# Mutating a minibinder against a Hamiltonella winged helix protein

A phenylalanine on one of the target's strands sits at the heart of this site, touched by both the helix and the sheet of a 68-residue minibinder. The target is a winged helix domain-containing protein from Candidatus Hamiltonella defensa, possibly just one domain of it.

Target sequence: MDEELSSGDILYIPKGFPHEATSTEAAMSYCLQFWTDNSLRMIRNWTASLSDENHRGIEYSPSPDLLLRDDPTEILPQDLTALQDMMSQFLLQKIAHLDTWFVQEMSPTSYELPKAPEAQVYAPSQVQTLLQQGHPLRRLMGLRMLHIGNRYFVNGEFLLSDHADAWNVLARHRTIEGPMLIKFINEADFLAELTLIINKGYWYFQP

Starting binder: SMNEAEALKEAIDEAYDLFMSDYGMLKDEGDILIKKVDIDGWDVTITLTKIENGADVEIILKKQPPSN

Structure prediction before any mutation:
């Protein structure tokens, strides 16, 4: 295929298909790797987070239907079933935590966040005034906001919000022009939360 | 326009967005996704190549000619 790709185009090439990229001008090339996770690493890291949050496990108990054992050193099939049932019950009980943990693990960047261009602490009234004046608000480079329903996660930190429409604007747009938030800036709770994340440096006003 | 270091950081964000949105299309090791992006004065080409449990990422930055 000899056609040049436009900005935003995506080309998929299966392995073994010939392809060539040629530059007629000087170009800089950078290489890195992105990783997805696997079940073994996720189980280790997820259960570590459960322990860090002081979650309790389920106690193992042998099968109660064997009051008399011929050999106290023998592990019976019923004992292994009890083990499997305990482990399955624990995982089922913690599914909601697993989902939340996954989104929290996906929201931080894999590299150091840059410093916001201007480091200052705003009052909510100052943020409101800047938005009313049309100053653009920009998300810090490398920052991601993800959500499950009305639960929003930014740089691994959790926000619960009754203002999903407003937070969707912040999540979906790296640069936010003043009109995009104008109908939300009089909501005191939203303005307070927005001011907090601006003061953390996660969003900033462009000079 | 952005300097090279700034453009690279933005290109890495674009590459990660591509990884998060389209990595599932890469079934076999060696499968490739290529995306071109225009980043404030830079022509950027992002290539993801499937490896075990992830992707190799190549980012090529080419400075655009000055506009008049």
């Amino acid at each position: 295929m000899d056609e040049e790709l436009s900005s935003g185009d995506i080309l998929y090439i299966p392995k073994g298909f010939p392809h060539e990229a040629t530059s007629t001008e000087a170009a800089m090339s950078y290489c890195l790797q992105f990783w997805t996770d696997n079940s073994l690493r996720m189980i280790r890291n997820w259960t570590a987070s459960l322990s860090d949050e002081n979650h309790r496990g389920i106690e193992y108990s042998p099968s109660p239907d064997l009051l008399l054992r011929d050999d106290p050193t023998e592990i019976l099939p019923q004992d292994l079933t009890a083990l499997q049932d305990m482990m399955s019950q624990f995982l089922l009980q913690k599914i909601a935590h697993l989902d939340t943990w996954f989104v929290q693990e996906m929201s931080p960047t894999s590299y150091e966040l840059p410093k916001a261009p201007e480091a200052q602490v705003y009052a909510p009234s100052q943020v409101q005034t800047l938005l009313q004046q049309g100053h653009p608000l920009r998300r810090l480079m490398g920052l991601r906001m993800l959500h499950i329903g009305n639960r929003y996660f930014v740089n691994g930190e959790f926000l619960l919000s009754d203002h999903a429409d407003a937070w969707n604007v912040l999540a979906r747009h790296r640069t936010i022009e003043g009109p995009m938030l104008i109908k939300f800036i009089n909501e005191a709770d939203f303005l307070a939360e927005l001011t907090l994340i601006i003061n953390k440096g996660y969003w900033y006003f462009q000079p | 326009s952005m300097n090279e270091a700034e453009a690279l950081k933005e290109a890495i964000d674009e590459a990660y967005d591509l990884f998060m949105s389209d990595y599932g299309m890469l079934k076999d090791e060696g499968d490739i996704l290529i995306k071109k992006v225009d980043i404030d004065g830079w022509d950027v080409t992002i290539t993801l190549t499937k490896i075990e449990n992830g992707a190799d990422v190549e980012i090529i930055l080419k400075k655009q000619p000055p506009s008049n």

All structures and binding effects here are computed, not measured.

The binder's first and third strands pair with target strands through backbone hydrogen bonds. Its helix lies against the central phenylalanine, target Phe34, and reaches target Met141, Arg138, Arg144 and Arg174. Each step mutates the parent, the best design so far, and is compared with it.

## Step 1: D13W, D22F, E29D

Problem: What happens with two new helix aromatics and a shorter loop acid?

Solution: The mutations are predicted to be tolerated, and the parent stays. Binder Trp13 gives up aspartate's hydrogen bond to the target Gly142 backbone and rests against Met141 and Gly142. Binder Phe22 settles on target Ile10, while position 29 still only grazes target Lys15. Added packing may offset the lost bond.

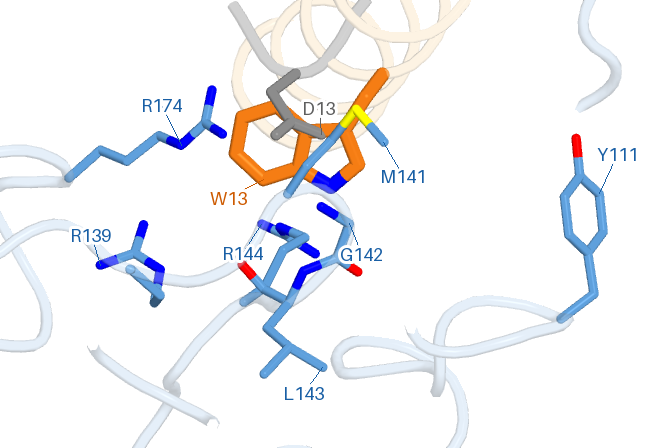
D13W near target Met141 and Gly142, with the old side chain gray, the new one orange and target residues blue. Only one of the repeated predictions is pictured each time, with dashes for its possible hydrogen bonds; a bond that most other predictions lack is treated as absent in the text.

## Step 2: D56A, V57A

Problem: How does the third strand respond to two alanines?

Solution: Predicted affinity holds steady, so the parent remains. Binder position 56 loses its hydrogen bond to target Gln33. Binder Ala57 keeps the backbone pairing with target Leu32 and still touches Phe34, which binder Leu48 now also reaches. Backbone pairing may matter more here than these side chains.

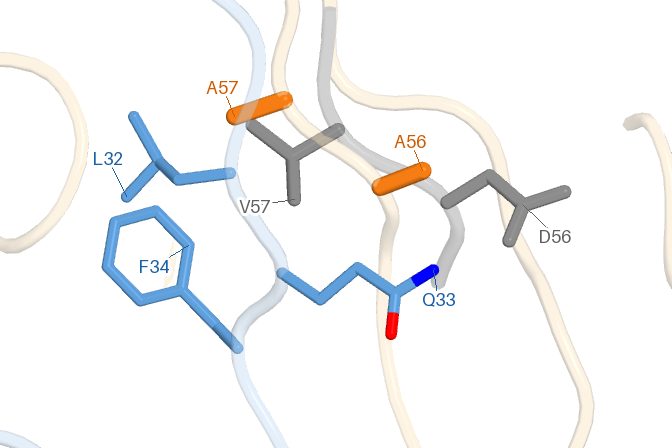
D56A and V57A beside target Leu32, Gln33 and Phe34.

## Step 3: Y16F, L26Q, K62E

Problem: What follows from removing a helix hydroxyl, making a loop residue polar and reversing a strand charge?

Solution: Predicted affinity decreases, and the parent is kept. Binder Phe16 retains tyrosine's contacts with target Phe34 and Arg144, but Gln26 largely loses leucine's packing against target Tyr12. Binder position 62, now acidic, shifts from target Glu25 to Ala27. Lost hydrophobic contact or charge repulsion could be responsible.

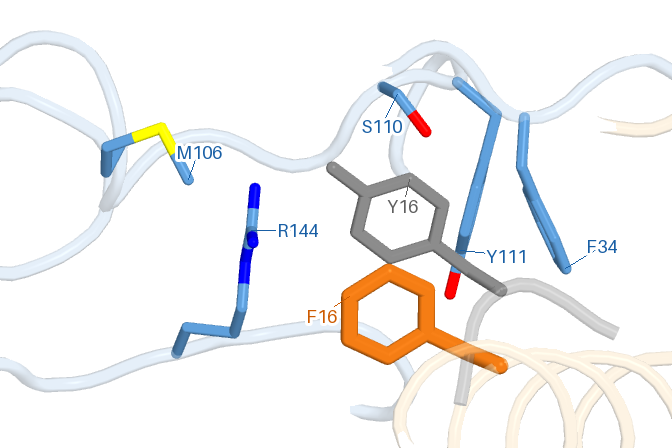
Y16F with target Phe34, Met106 and Arg144.

## Step 4: K36R, I51L

Problem: What do conservative swaps in the first strand and a loop do?

Solution: Both together are predicted to be tolerated, without replacing the parent. Binder Arg36 trades lysine's salt bridge with target Glu4 for a hydrogen bond to the Leu5 backbone, keeping its strand pairing. Binder Leu51 contacts target Trp35 as isoleucine did.

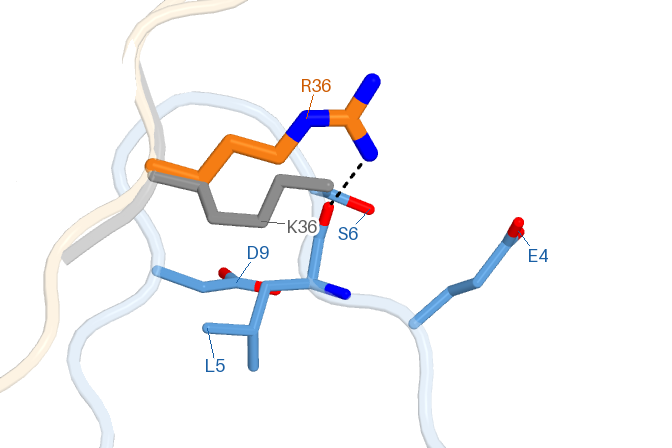
K36R near target Glu4, Leu5 and Asp9.

## Step 5: M20F, I59L

Problem: How do different hydrophobic shapes fare in the helix and third strand?

Solution: Predicted affinity is about the same, and the parent stands. Binder Phe20 keeps methionine's contact with target Met106 and adds Arg144. Binder Leu59 preserves the backbone bond to target Tyr30 and gains packing against Leu32. Extra contacts do not automatically improve the prediction.

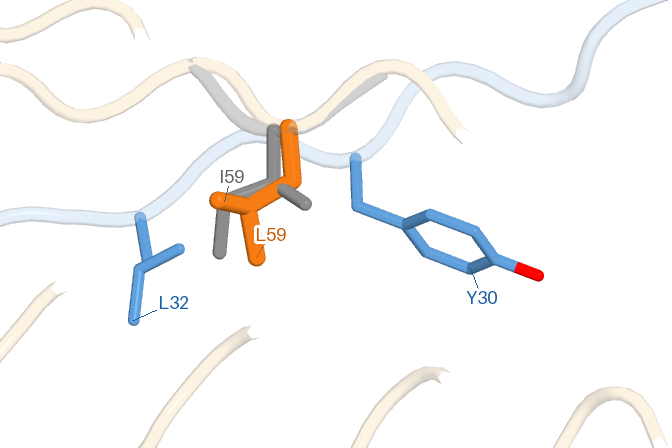
I59L beside target Tyr30 and Leu32.

## Step 6: D31W, A55H

Problem: What is the effect of placing rings on the first and third strands?

Solution: This pair is predicted to be damaging and is dropped. Binder Asp31 hydrogen-bonded to target Tyr12 and the Lys15 backbone, whereas tryptophan only leans on Pro14. Binder His55 keeps its backbone bond to target Phe34. Losing aspartate's polar anchoring is a plausible cause, though histidine's bulk may contribute.

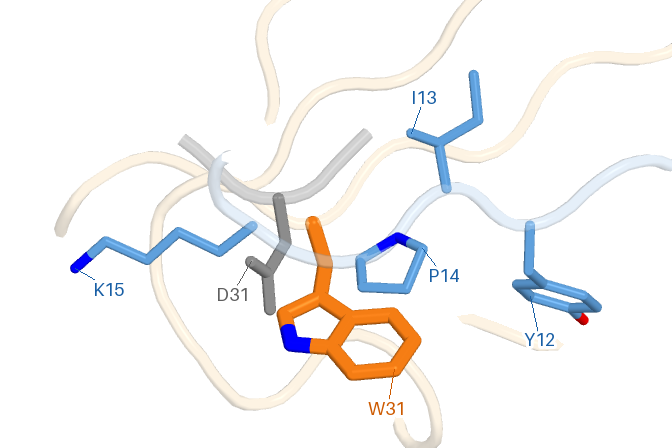
D31W with target Tyr12, Pro14 and Lys15.

## Step 7: F19L, Y23R, E58D

Problem: What happens when two helix aromatics are replaced and a strand acid is shortened?

Solution: Predicted affinity decreases, leaving the parent in place. Binder Phe19 spanned target Phe34, Trp35 and Thr36, but leucine reaches only Phe34. Binder Arg23 loses tyrosine's contact with target Thr36, and Asp58 loses glutamate's hydrogen bond to target Ser29. Broad rings and glutamate's reach may suit these surfaces better.

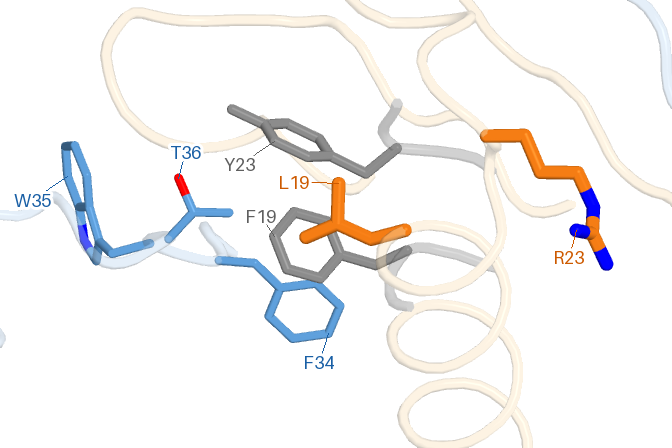
F19L and Y23R beside target Phe34, Trp35 and Thr36.

## Step 8: E6Q, K62R

Problem: What comes of neutralizing a helix acid and exchanging a strand lysine for arginine?

Solution: The changes are predicted to be tolerated, and the parent continues. Binder position 6 loses only a glancing contact with target Met141. Binder Arg62 stays against target Glu25, adding contact with Ala27 and a hydrogen bond to Ser23. Unlike step 3, this keeps a positive charge beside the target's acid.

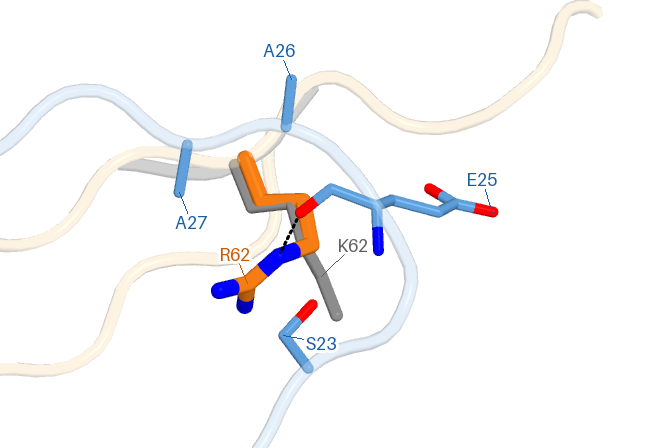
K62R near target Ser23, Glu25 and Ala27.

## Step 9: D13K, D38H, D56Y

Problem: How does the binder respond when three aspartates, in the helix and two strands, are replaced?

Solution: The trio is predicted to be damaging and is discarded. In the parent, binder positions 13, 38 and 56 hydrogen-bond to target Gly142, Ser7 and Gln33, respectively. The mutant cannot be placed reliably on the target, so its contacts offer no explanation.

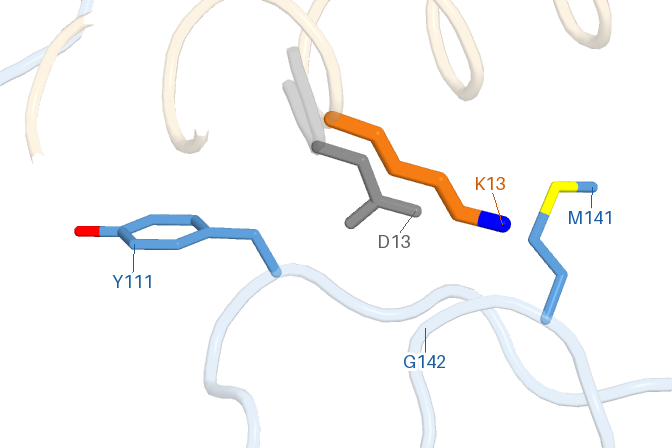
D13K with target Tyr111, Met141 and Gly142.

## Step 10: D13N, Y16R

Problem: What results from making the middle of the helix more positive?

Solution: Predicted affinity changes little, and the parent is retained. Binder Asn13 lies against target Gly142 and Arg144 without aspartate's hydrogen bond. Binder Arg16 keeps tyrosine's packing on target Phe34 and Arg144, despite sharing the latter's charge. Arginine's long chain and flat tip may stand in for the ring.

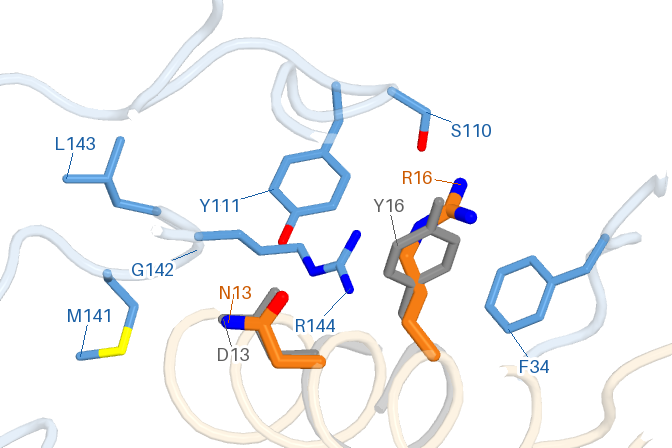
D13N and Y16R near target Phe34, Gly142 and Arg144.

## Step 11: K9L, D22H

Problem: What happens when two charged helix residues become leucine and histidine?

Solution: Predicted affinity increases, making this the new parent. Binder Lys9 touched only target Met141, while leucine also reaches Tyr111 and Pro114, a largely nonpolar patch. Binder His22 packs against target Ile10, which aspartate scarcely met. Phenylalanine made that contact in step 1 without an overall gain, so leucine seems the likelier contributor, though neither was tested alone.

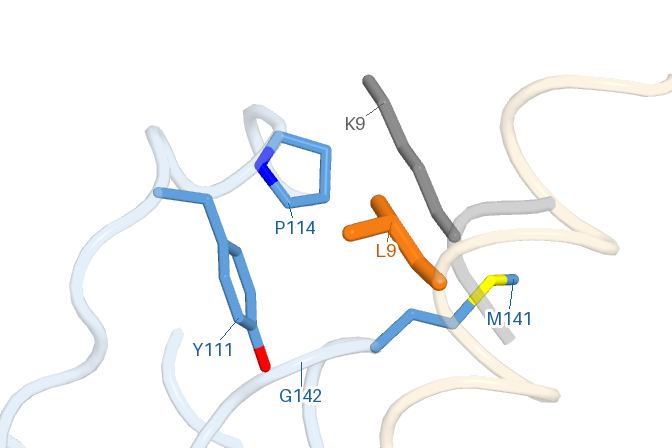
K9L among target Tyr111, Pro114 and Met141.

## Step 12: E10D, D13A, N53G

Problem: How do smaller residues fare at two helix positions and in a loop?

Solution: The set is predicted to be advantageous and is carried forward. Binder Asp10 keeps glutamate's salt bridges to target Arg138 and Arg174. It also hydrogen-bonds to the target Gly142 backbone, a role position 13 gives up as alanine fits against Gly142 and Arg144. Binder Gly53 sheds contacts with target Asp37 and Asn38 but still pairs with Thr36. The shorter side chains may let the helix fit more snugly.

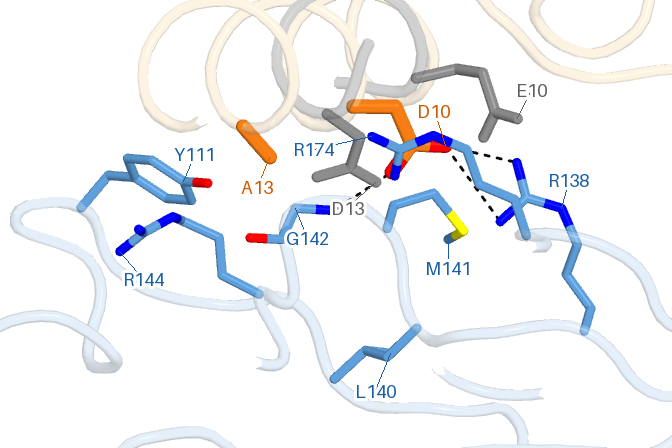
E10D and D13A with target Arg138, Gly142, Arg144 and Arg174.

## Step 13: Y16R, D38E

Problem: What does arginine at helix position 16 do alongside a longer first-strand acid?

Solution: Predicted affinity increases, and this design becomes the parent. Binder Arg16 again preserves the contacts with target Phe34 and Arg144. Binder Glu38 keeps its backbone hydrogen bond to target Ser7 and adds one to Arg174. Y16R brought no net gain in step 10, so D38E or the changed surroundings may explain the difference.

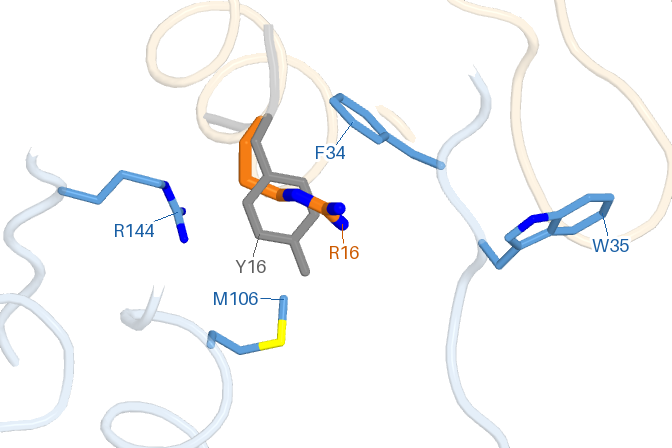
Y16R beside target Phe34, Met106 and Arg144.

## Step 14: D10R, L33F

Problem: What follows from reversing a helix charge and adding a first-strand aromatic?

Solution: Predicted affinity decreases sharply, and the parent stays. Binder Arg10 loses aspartate's salt bridge to target Arg138 and hydrogen bond to Gly142, and brings positive charge near Arg174. Binder Phe33 keeps leucine's contact with target Tyr12 and adds Ile10. The charge reversal is the more likely cause.

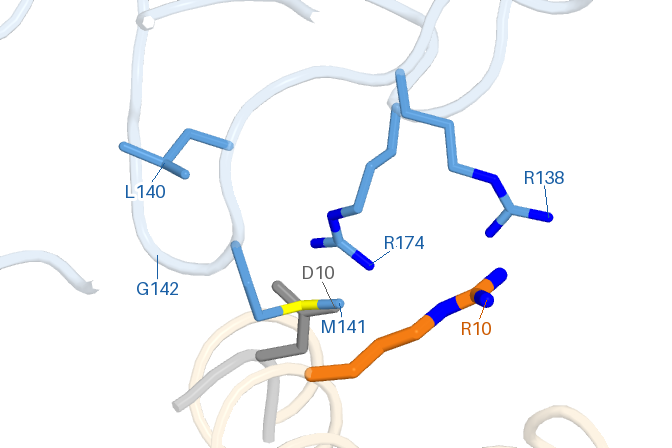
D10R near target Arg138, Gly142 and Arg174.

## Step 15: A13N, A55V

Problem: What happens when alanines in the helix and third strand are enlarged?

Solution: These mutations are predicted to be damaging and are not kept. Binder Asn13 adds hydrogen bonds to the target Gly142 and Leu143 backbones, and Val55 adds packing against target Phe34. Elsewhere, binder Glu14 loses packing on target Arg174, and binder Met20 on target Leu146. The local gains leave the decrease unexplained.

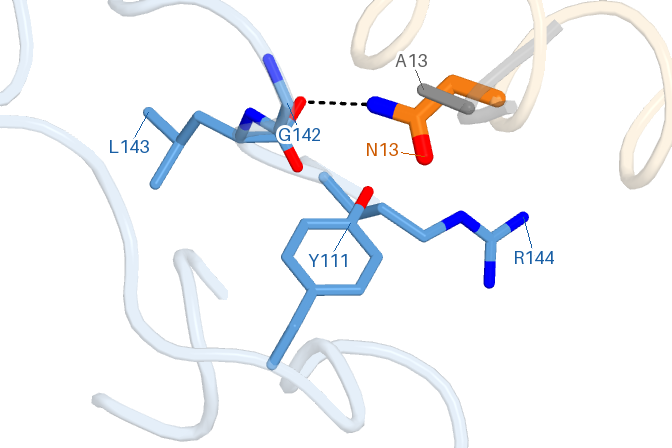
A13N with target Gly142, Leu143 and Arg144.

## The resulting design

The best design comes from step 13 and carries K9L, E10D, D13A, Y16R, D22H, D38E and N53G. Its predicted affinity is far above the starting binder's, and its interface is modelled with confidence.

Final binder: SMNEAEALLDAIAEARDLFMSHYGMLKDEGDILIKKVEIDGWDVTITLTKIEGGADVEIILKKQPPSN

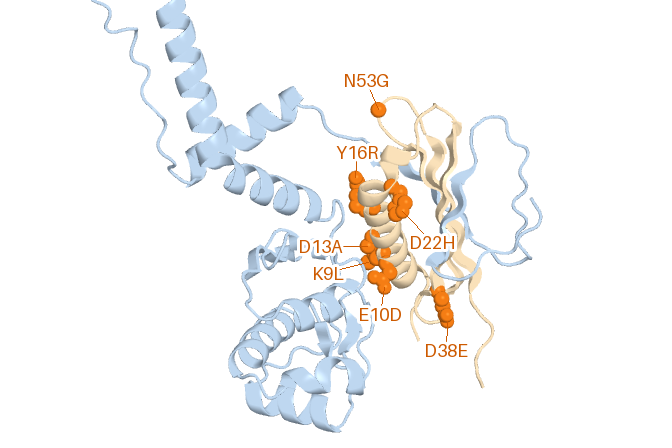
The whole final complex, with the target pale blue, the binder pale orange and side chains that differ from the start as orange spheres.

## What this target wants

Because mutations came in groups, individual preferences remain inferences. The predictions favor backbone pairing on two fronts: binder positions 32 to 36 along target Gly8 to Ile13, and 53 to 61 along target Met28 to Thr36.

On the binder's helix, they favor leucine at 9 for target Tyr111, Pro114 and Met141, an acid at 10 for Arg138 and Arg174, and alanine at 13 against Gly142. Aromatics at 19 and 23 cover target Phe34 to Thr36, while 16 accepts tyrosine or arginine. Elsewhere, binder Asp31 supplies hydrogen bonds at target Tyr12 and Lys15, and binder Glu38 sits near target Arg174.

Above all, the predictions argue against positive charge at binder position 10. More tentatively, they disfavor tryptophan at 31, removing the helix aromatics at 19 and 23, and enlarging Ala55.